Changing a minibinder against a PilZ domain protein, round by round

The target is a bacterial PilZ domain-containing protein: MFEAKRRFQRIRTDAEAKISAPIMGGVPDKARVGELGLGGCLFHTEERIGVGRMFMLYLNLAGREVSAVVKILYDYVNEDGMVCSGAEFLDVEDEDLAVLTGFIDKHVSGTPATLN

The starting design is a 93-residue minibinder: HEDVDVDVDVHVDGNHVFVVLYVDDDVYVFDDNGEAYPVDGEGEASVKVEDEEDTLTLTGTLIKDGYIYTVVVVVDKENETAEIKELTVTPAQ

Predicted starting complex, target first:
């Protein structure tokens, strides 16, 4: 039996995030997360980071910070000229995973999925 | 253990479709612009895109370690939904 779209449900959001990538140099330090799930997120930045790059992402979820190691799977430029990156979470600490789970559960409970 | 973990996610983001194939810890992407690539892993990836009036069909193929992985995703343009029609692994024999 095939799952229709994603392994993990994603919610639409608008969360501030910070990028910590001291090795990469010359990359954006701020991002906006537009979609979020337990397995990854979609965020946008002013500049391209690059497929396959790995770094620490610090998400602000309603005033609570979650950190995750992420890897970029794909990117594209949207209508506004921003670079949108689809990323998967490689590692999330247990305490932060609980925050992330709770944040998503609240949105899922109160809001039907907008995409299939 | 000879089992290979295979999984597929489909991302419909904006007007773009990305099919993400996981083979154990390796990750491959097939997109609706006809590009296919390993994000992490070995092998040769390609995608055929059939863009029709009501549907968009992506047929992704990965040749890796003597096997052919085939994933077919059909996207309904009006409803912006996607269905995985095929996910198979066959010897490249």
């Amino acid at each position: 039996m095939f799952e229709a779209k994603r392994r993990f449900q994603r919610i639409r959001t608008d969360a501030e995030a910070k990028i910590s990538a001291p090795i990469m140099g010359g990359v954006p330090d701020k991002a906006r997360v537009g979609e979020l799930g337990l397995g990854g997120c979609l965020f946008h930045t002013e500049e391209r980071i690059g497929v396959g790059r790995m770094f620490m992402l610090y998400l602000n979820l309603a005033g609570r910070e979650v950190s995750a190691v992420v890897k970029i799977l794909y990117d594209y430029v949207n209508e506004d000229g921003m670079v949108c990156s689809g990323a998967e979470f490689l590692d999330v600490e247990d305490e932060d995973l609980a925050v992330l789970t709770g944040f998503i559960d609240k949105h899922v409970s109160g809001t039907p999925a907008t995409l299939n | 253990h000879e089992d290979v973990d295979v999984d597929v996610d489909v991302h419909v983001d904006g007007n773009h479709v990305f099919v993400v194939l996981y083979v154990d810890d390796d990750v491959y992407v097939f997109d609706d612009n006809g590009e296919a690539y390993p994000v992490d892993g070995e092998g040769e990836a390609s995608v055929k895109v059939e863009d029709e009036e009501d549907t968009l069909t992506l047929t992704g193929t990965l040749i890796k370690d003597g096997y052919i992985y085939t994933v077919v995703v059909v996207v309904d343009k009006e409803n912006e939904t996607a269905e995985i029609k095929e996910l198979t692994v066959t010897p490249a024999q």

Every structure and binding outcome here was computed, and none was measured.

Round 1 changed the binder's Val27 to Glu, and the prediction showed no real shift in binding. The valine, on the third strand, had only grazed the target's Leu73 and Glu88. Glutamate packed against both and formed a salt bridge with the target's Lys71, but it also brought its negative charge close to Glu88. The attraction and repulsion may have cancelled, and the starting design remained the running best.

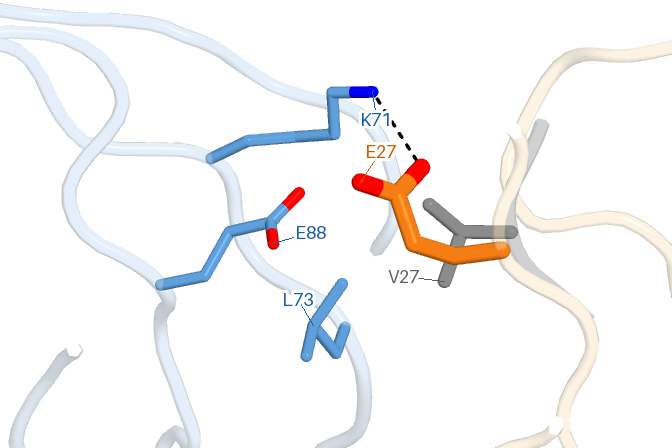
Val27 to Glu beside the target's Lys71, Leu73 and Glu88, with the old side chain in gray, the new one in orange and target residues in blue. Here and below, any dashes link polar atoms that lie close in one sampled model; the discussion ignores those that don't recur across predictions.

In round 2, the variant with His11 to Trp and Asp13 to Leu looked like a far worse binder in the model. Both positions lie in the loop after the binder's first strand. His11 had packed on the target's Tyr74 and hydrogen bonded to it. Asp13 had also bonded to Tyr74, rested against Leu42 and Tyr76, and formed a salt bridge with the target's Arg6. The variant could not be placed reliably on the target. Trading polar side chains for larger, greasier ones may have cost both hydrogen bonds and fit, though the two changes cannot be separated.

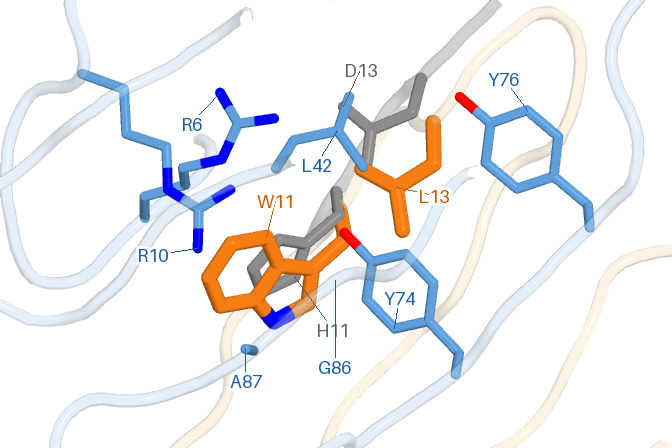
His11 to Trp and Asp13 to Leu, laid onto the earlier pose near the target's Arg6, Leu42, Tyr74 and Tyr76.

Round 3's change, Glu2 to Val, raised the predicted affinity for the target. It removed a negative charge from the loop at the start of the binder, but neither side chain touched the target consistently, so the contacts do not explain the gain. Val2 was carried forward in the new running best.

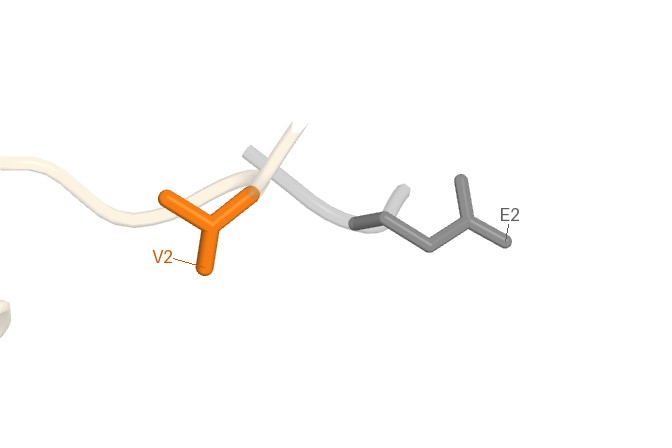
Glu2 to Val, with the old binder laid onto the new pose and no target residue close enough to draw.

For round 4, Glu80 to Asn, the computed call was weaker binding. This position on the eighth strand had no lasting target contact in either form, yet the binder shifted. Its Asp7 stopped packing on the target's Arg7, and its His11 left Leu42. The binder's Asp13 traded a hydrogen bond with Tyr76 for one with Tyr74 and moved close to the target's like-charged Glu35. That rearrangement may account for the loss, though its cause is unclear.

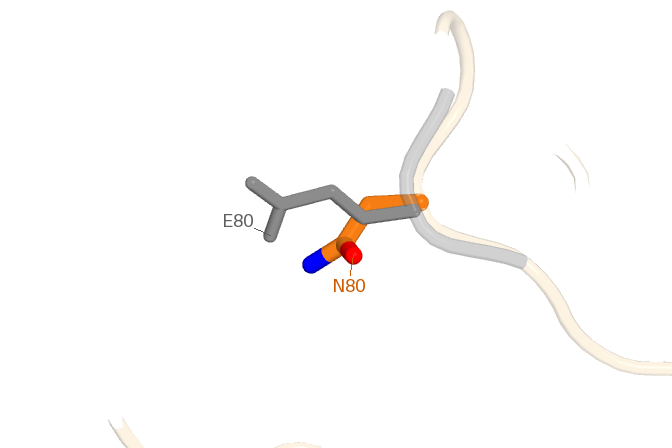
Glu80 to Asn, with the old binder laid onto the new pose and no target residue within drawing range.

Round 5 changed Phe18 to Leu, which made the design a far poorer predicted binder than the running best. From the second strand, the phenylalanine had packed against the target's Tyr74 and Tyr76. With leucine, the model found no convincing way to seat the binder. Leucine is hydrophobic too, so the likely lesson is that these tyrosines favor the broad, flat face of an aromatic ring.

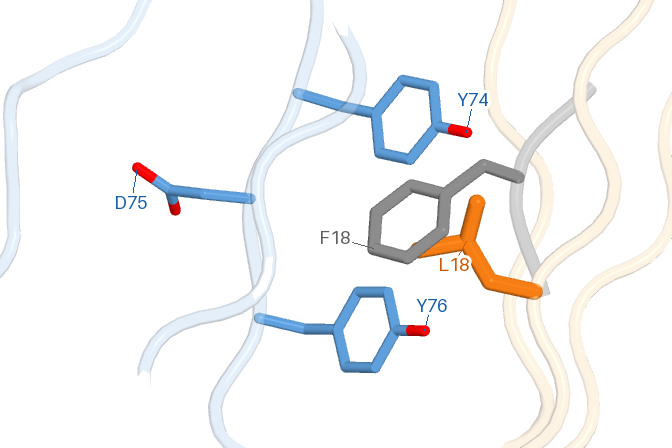
Phe18 to Leu beside the target's Tyr74, Asp75 and Tyr76.

Looking at His11 to Pro and Val12 to Tyr in round 6, the predicted verdict was favorable. In the running best, His11 had hydrogen bonded to the target's Arg6 and Tyr76 and packed on Leu42, Tyr74 and Tyr76. Proline kept only the packing on Tyr76. But where Val12 had made no regular contact, tyrosine lay against the target's Arg12, Gly34, Glu35, Leu42 and His44, with a hydrogen bond to His44 and a backbone hydrogen bond to Glu35.

The binder's first strand gained contacts as well: Asp5 packed on the target's Arg7, Asp7 bonded to that arginine's backbone, and Asp9 bonded to Tyr74. Proline may have stiffened the loop while tyrosine supplied a ring and a hydroxyl to a partly polar patch, but neither was tested alone. Both joined Val2 in the new running best.

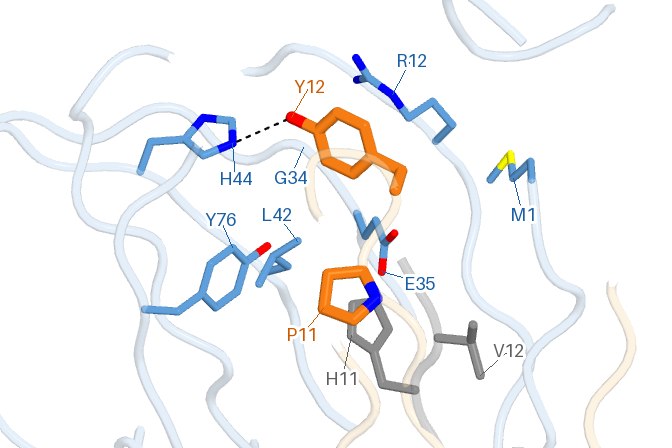
His11 to Pro and Val12 to Tyr, with the old binder laid onto the new pose, near the target's Arg12, Glu35, Leu42, His44 and Tyr76.

Round 7 introduced Tyr22 to Gln and Thr81 to Lys, and the result was a steep decline in predicted binding. Tyr22, on the second strand, had packed on the target's Arg7 and hydrogen bonded to it, whereas glutamine merely brushed Glu88. Position 81 had no steady contact before or after. The binder moved, its Asp5 leaving Arg7 and its Asp9 leaving Tyr74. Losing hold of the arginine is a plausible cause, although an indirect effect of the lysine cannot be excluded.

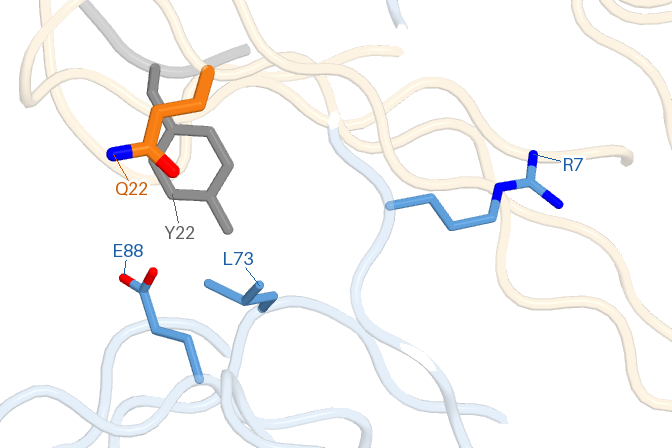
Tyr22 to Gln near the target's Arg7, Leu73 and Glu88.

The round 8 variant, Asp5 to Asn with Glu42 to Asp, looked like a worse binder than the running best in the prediction. Asp5 had packed against the target's Arg7, and the neutral asparagine did not keep that contact. The binder's loop position 42 made no consistent contact either way. As the pose shifted, the binder's Asp7 lost its bond to the backbone of Arg7, and Asp9 came away from Tyr74. The first strand seemed to have loosened.

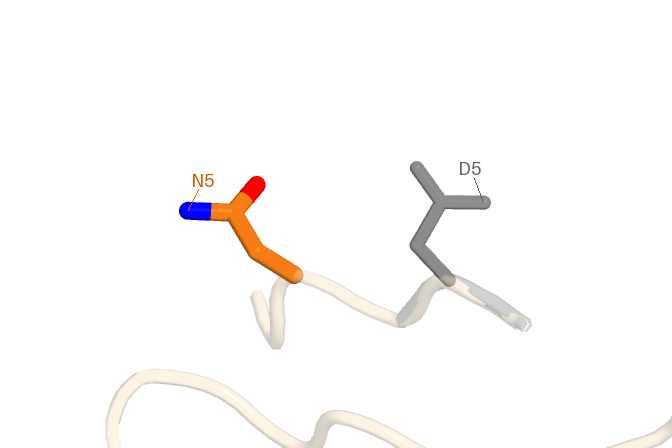
Asp5 to Asn, with the old binder laid onto the new pose and no target residue near enough to show.

In round 9, Pro11 to Trp and Asp13 to Trp severely compromised the modelled affinity. Pro11 had rested on the target's Tyr76, while Asp13 had hydrogen bonded to His44, Tyr76 and Asn78. With the tryptophans, no dependable pose emerged. As in round 2, the loop gained bulk and lost a carboxylate that accepted hydrogen bonds, and either could have been responsible.

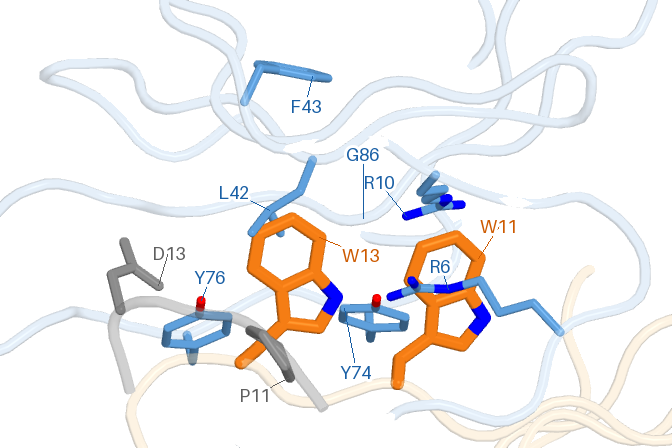
Pro11 to Trp and Asp13 to Trp, laid onto the earlier pose near the target's Arg6, Leu42, Tyr74 and Tyr76.

For Asp9 to Met and Tyr12 to Met in round 10, the computed call was essentially unchanged binding. Met9 gave up the aspartate's salt bridge to the target's Arg6 and its hydrogen bond to Tyr74, but packed on both residues. Met12 lost the tyrosine's contacts with Gly34, Leu42 and His44 and lay along the target's Arg10, Ile11, Arg12 and Glu35, keeping the backbone bond to Glu35. Long, flexible side chains apparently made up in packing what was lost in polar contacts. The running best kept Asp9 and Tyr12.

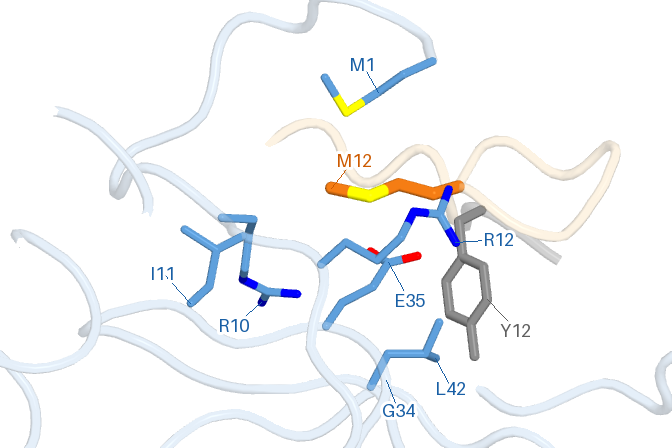
Tyr12 to Met among the target's Arg10, Ile11, Arg12, Gly34, Glu35 and Leu42.

Relative to the running best, round 11's Asp9 to Ala and Pro11 to Leu gave a much poorer predicted binder. The model could no longer settle on a pose. Alanine can neither reproduce the aspartate's bonds to the target's Arg6 and Tyr74 nor offer methionine's reach, and leucine lacks the backbone constraint of the proline that had sat on Tyr76. Either change, or both, may have unseated the loop.

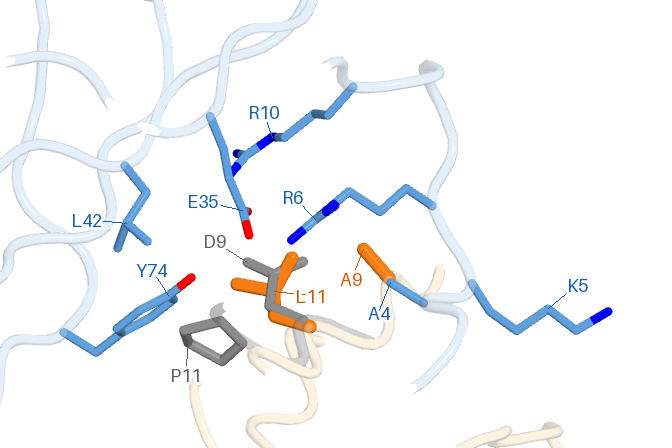
Asp9 to Ala and Pro11 to Leu, laid onto the earlier pose near the target's Arg6, Glu35, Leu42 and Tyr74.

With Asp9 to His and Val39 to Trp in round 12, the predicted verdict was unfavorable. Histidine kept the hydrogen bond and packing with the target's Tyr74 but lost the salt bridge to Arg6. On the fourth strand, tryptophan retained the valine's contacts with the target's Val51, Lys71 and Leu73 and added Gly52. Meanwhile the binder's Tyr12 lost its packing on Gly34 and Leu42 and its bond to His44. Giving up Arg6 altogether may have hurt, or the large ring may have nudged the binder, and the pair does not tell us which.

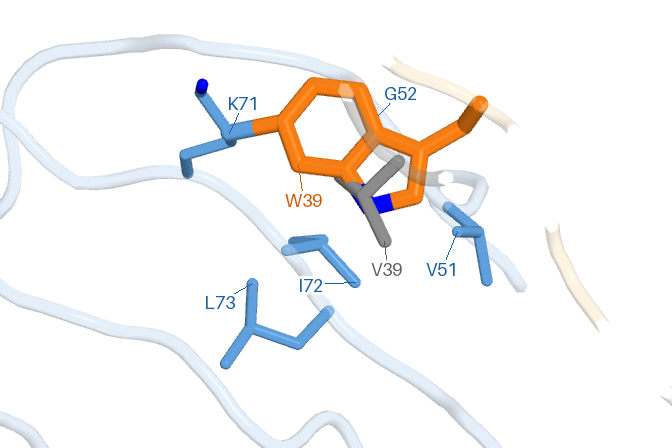
Val39 to Trp against the target's Val51, Gly52, Lys71, Ile72 and Leu73.

Round 13 introduced Asp5 to Asn on its own, and predicted binding declined. Position 5 again lost the target's Arg7, and the pose shifted. The binder's Asp7 lost its backbone bond to that arginine, while Asp9 lost its salt bridge to Arg6 and its hydrogen bond to Tyr74. This change was therefore enough to cause a loss without round 8's Glu42 to Asp. Asparagine is nearly the same size as aspartate, which suggests that charge matters beside these arginines.

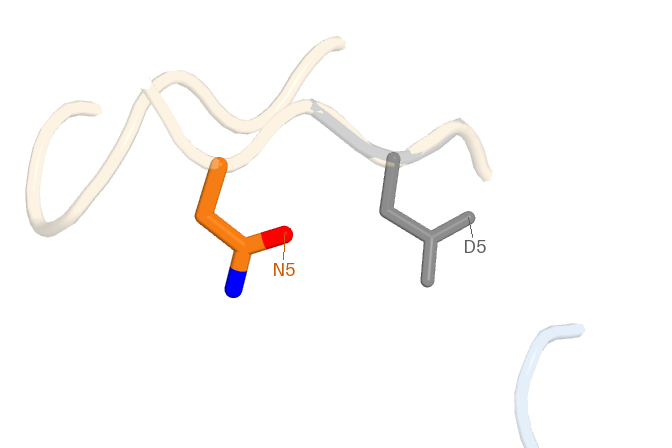
Asp5 to Asn alone, with the old binder laid onto the new pose and no target residue close enough to draw.

In round 14, the variant with Asp7 to Tyr and Lys77 to Phe was modelled as neither better nor worse than the running best. The binder's Asp7 had packed on the target's Arg6 and Arg7, forming a salt bridge with the latter and a hydrogen bond to its backbone. Tyrosine only skimmed Arg6, and loop position 77 had no steady contact in either form. New contacts from the binder's Pro11 to Leu42 and from Tyr22 to Glu88 may have compensated, but Asp5 and Tyr12 also lost packing, so the tie is hard to explain. Neither change was kept.

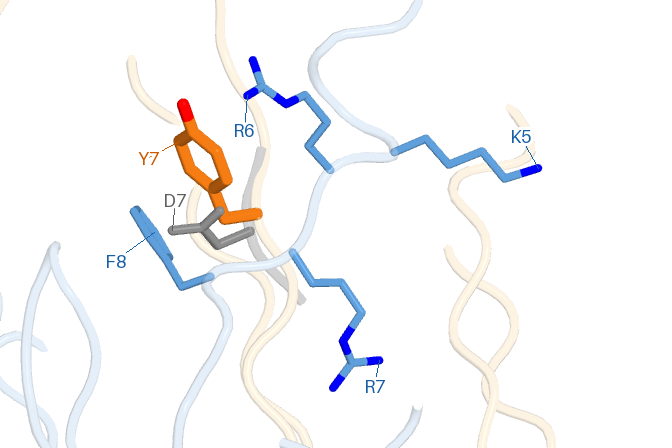
Asp7 to Tyr beside the target's Lys5, Arg6, Arg7 and Phe8.

Round 15's change, Leu56 to Lys, lowered the expected affinity. Neither residue at this position on the sixth strand held a contact with the target. Even so, the pose shifted: the binder's Asp9 gave up its bond to Tyr74 and engaged the target's Arg7, while Asp5 lost its packing there and Asp7 its backbone bond. Putting a charge in place of a hydrophobic side chain may have disturbed the binder's own sheet, but the contacts do not show that directly.

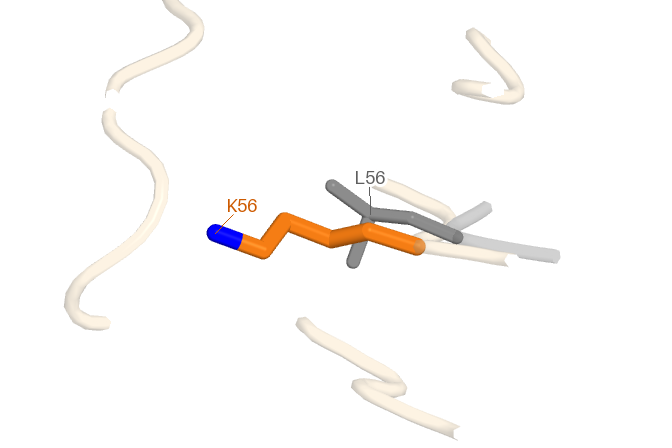
Leu56 to Lys, with no target residue near enough to show.

For round 16, Asp7 to Ala with Asp76 to His, the computed call was weakened binding. Ala7 packed only on the target's Lys5, having lost the aspartate's contacts with Arg6 and Arg7. The binder's position 76, on the seventh strand, made no regular contact before or after. Its Asp5 also left Arg7, and Asp9 lost the salt bridge to Arg6. A broad retreat from the arginines could explain the result, though round 14 showed that Asp7 was not indispensable.

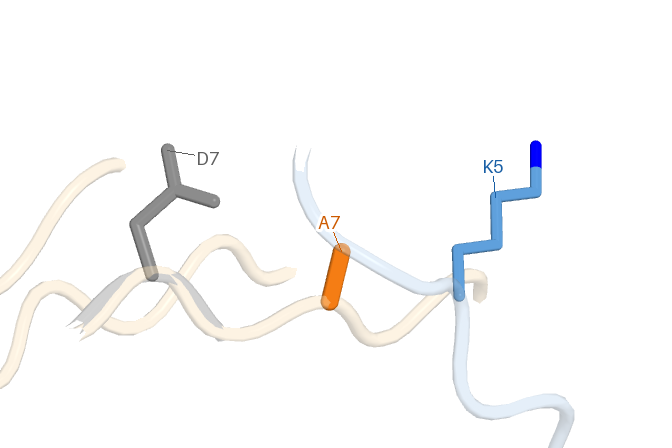
Asp7 to Ala near the target's Lys5, with the old binder laid onto the new pose.

Round 17 changed Tyr22 to Glu and Glu80 to His, giving a predicted binder about equivalent to the running best. Glu22 replaced the tyrosine's packing and hydrogen bond on the target's Arg7 with a salt bridge, at the price of sitting near the like-charged Glu88. Position 80 still had no steady contact. Set beside round 7, this suggests that staying engaged with Arg7 may matter more than having a ring, although both rounds included a second change. The running best stayed as it was.

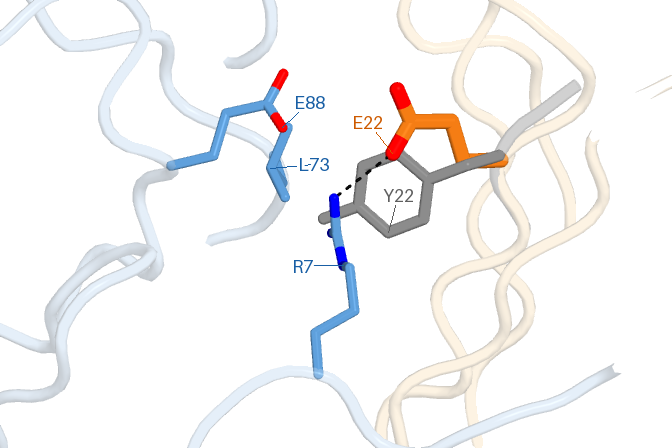
Tyr22 to Glu near the target's Arg7, Leu73 and Glu88.

Looking at Asp76 to Leu in round 18, the predicted verdict was neutral, and the change was not kept. Neither side chain touched the target consistently, and the only contact lost was a hydrogen bond from the binder's Asp13 to His44. Position 76 evidently did not need its charge. That points toward Ala7 as the problem in round 16, though histidine at 76 was never tried alone.

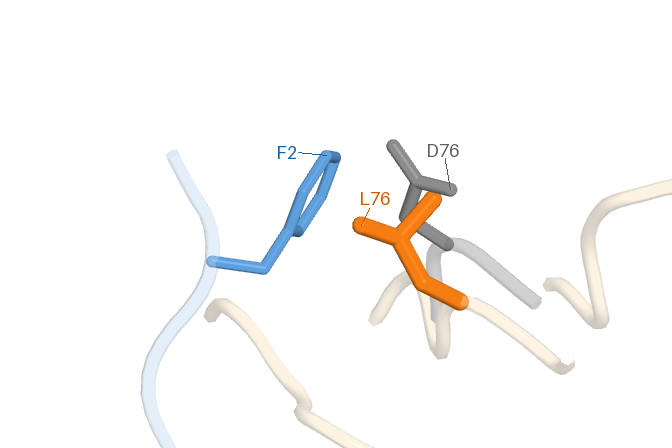
Asp76 to Leu, with the target's Phe2 nearby.

Round 19 introduced Asp5 to Glu, and predicted binding fell. Glutamate preserved the charge but not the packing on the target's Arg7. The pose shifted much as it had with asparagine, with the binder's Asp7 losing its backbone bond to Arg7 and Asp9 leaving Tyr74. Taken together, the changes at position 5 suggest a need for both aspartate's charge and its short length.

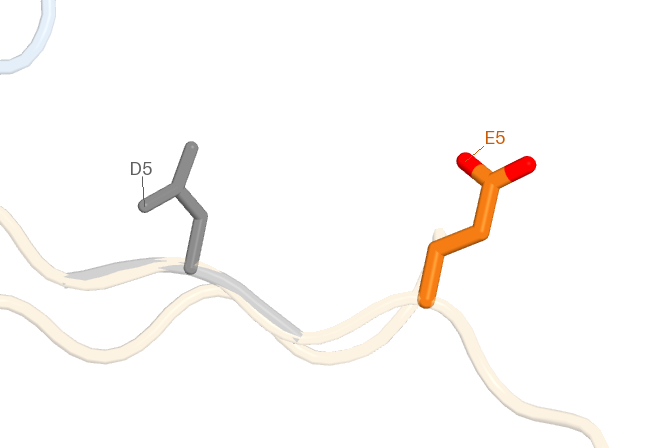
Asp5 to Glu, with the old binder laid onto the new pose and no target residue within drawing range.

The best design overall came from round 6 and carried Glu2 to Val, His11 to Pro and Val12 to Tyr. It was predicted to bind far better than the starting design, with a confidently modelled interface.

Its sequence is: HVDVDVDVDVPYDGNHVFVVLYVDDDVYVFDDNGEAYPVDGEGEASVKVEDEEDTLTLTGTLIKDGYIYTVVVVVDKENETAEIKELTVTPAQ

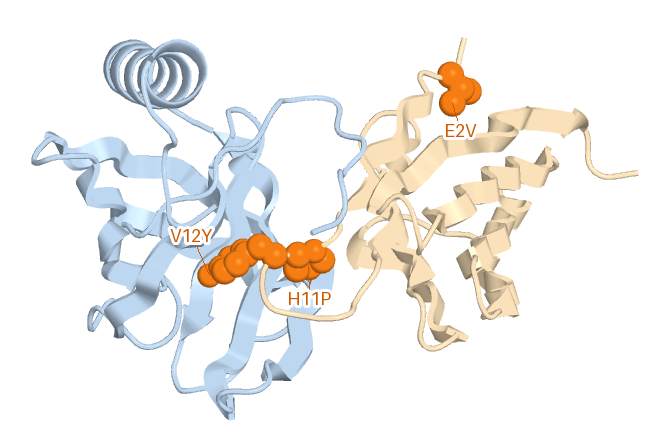
The whole final complex, with the target in pale blue, the binder in pale orange and the side chains that differ from the start as orange spheres.

The predictions favor a binder that lays an acidic first strand along the target's Arg6 and Arg7. Aspartate was preferred at binder position 5 over both asparagine and glutamate. Aspartates at 7 and 9 also suited this stretch, although variants with Tyr7 or Met9 held level. Position 22 appeared to need a side chain that engages Arg7, as tyrosine and glutamate did.

Around the target's Tyr74 and Tyr76, the predictions favor an aromatic ring at binder position 18, next to a loop of Pro11, Tyr12 and Asp13. Position 12 did well with a side chain large enough to pack by the target's Arg12 and Glu35, while Asp13 supplied hydrogen bonds to His44, Tyr76 and Asn78. On the other flank, the binder's Val20, Val29, Tyr37 and Val39 covered the hydrophobic patch at Val51 and Leu73, and Asp40 paired with the target's Lys71. That flank was little tested, and neither added charge at 27 nor added bulk at 39 came with a gain.

The predictions argue against leucine at 18, against variants with leucine or tryptophan at 11 and 13, and against those with alanine at 7 or 9, though all but the first were seen only in paired changes. They also favor caution away from the interface, where Lys56 and Asn80 each shifted the pose and weakened predicted binding without any steady contact of their own.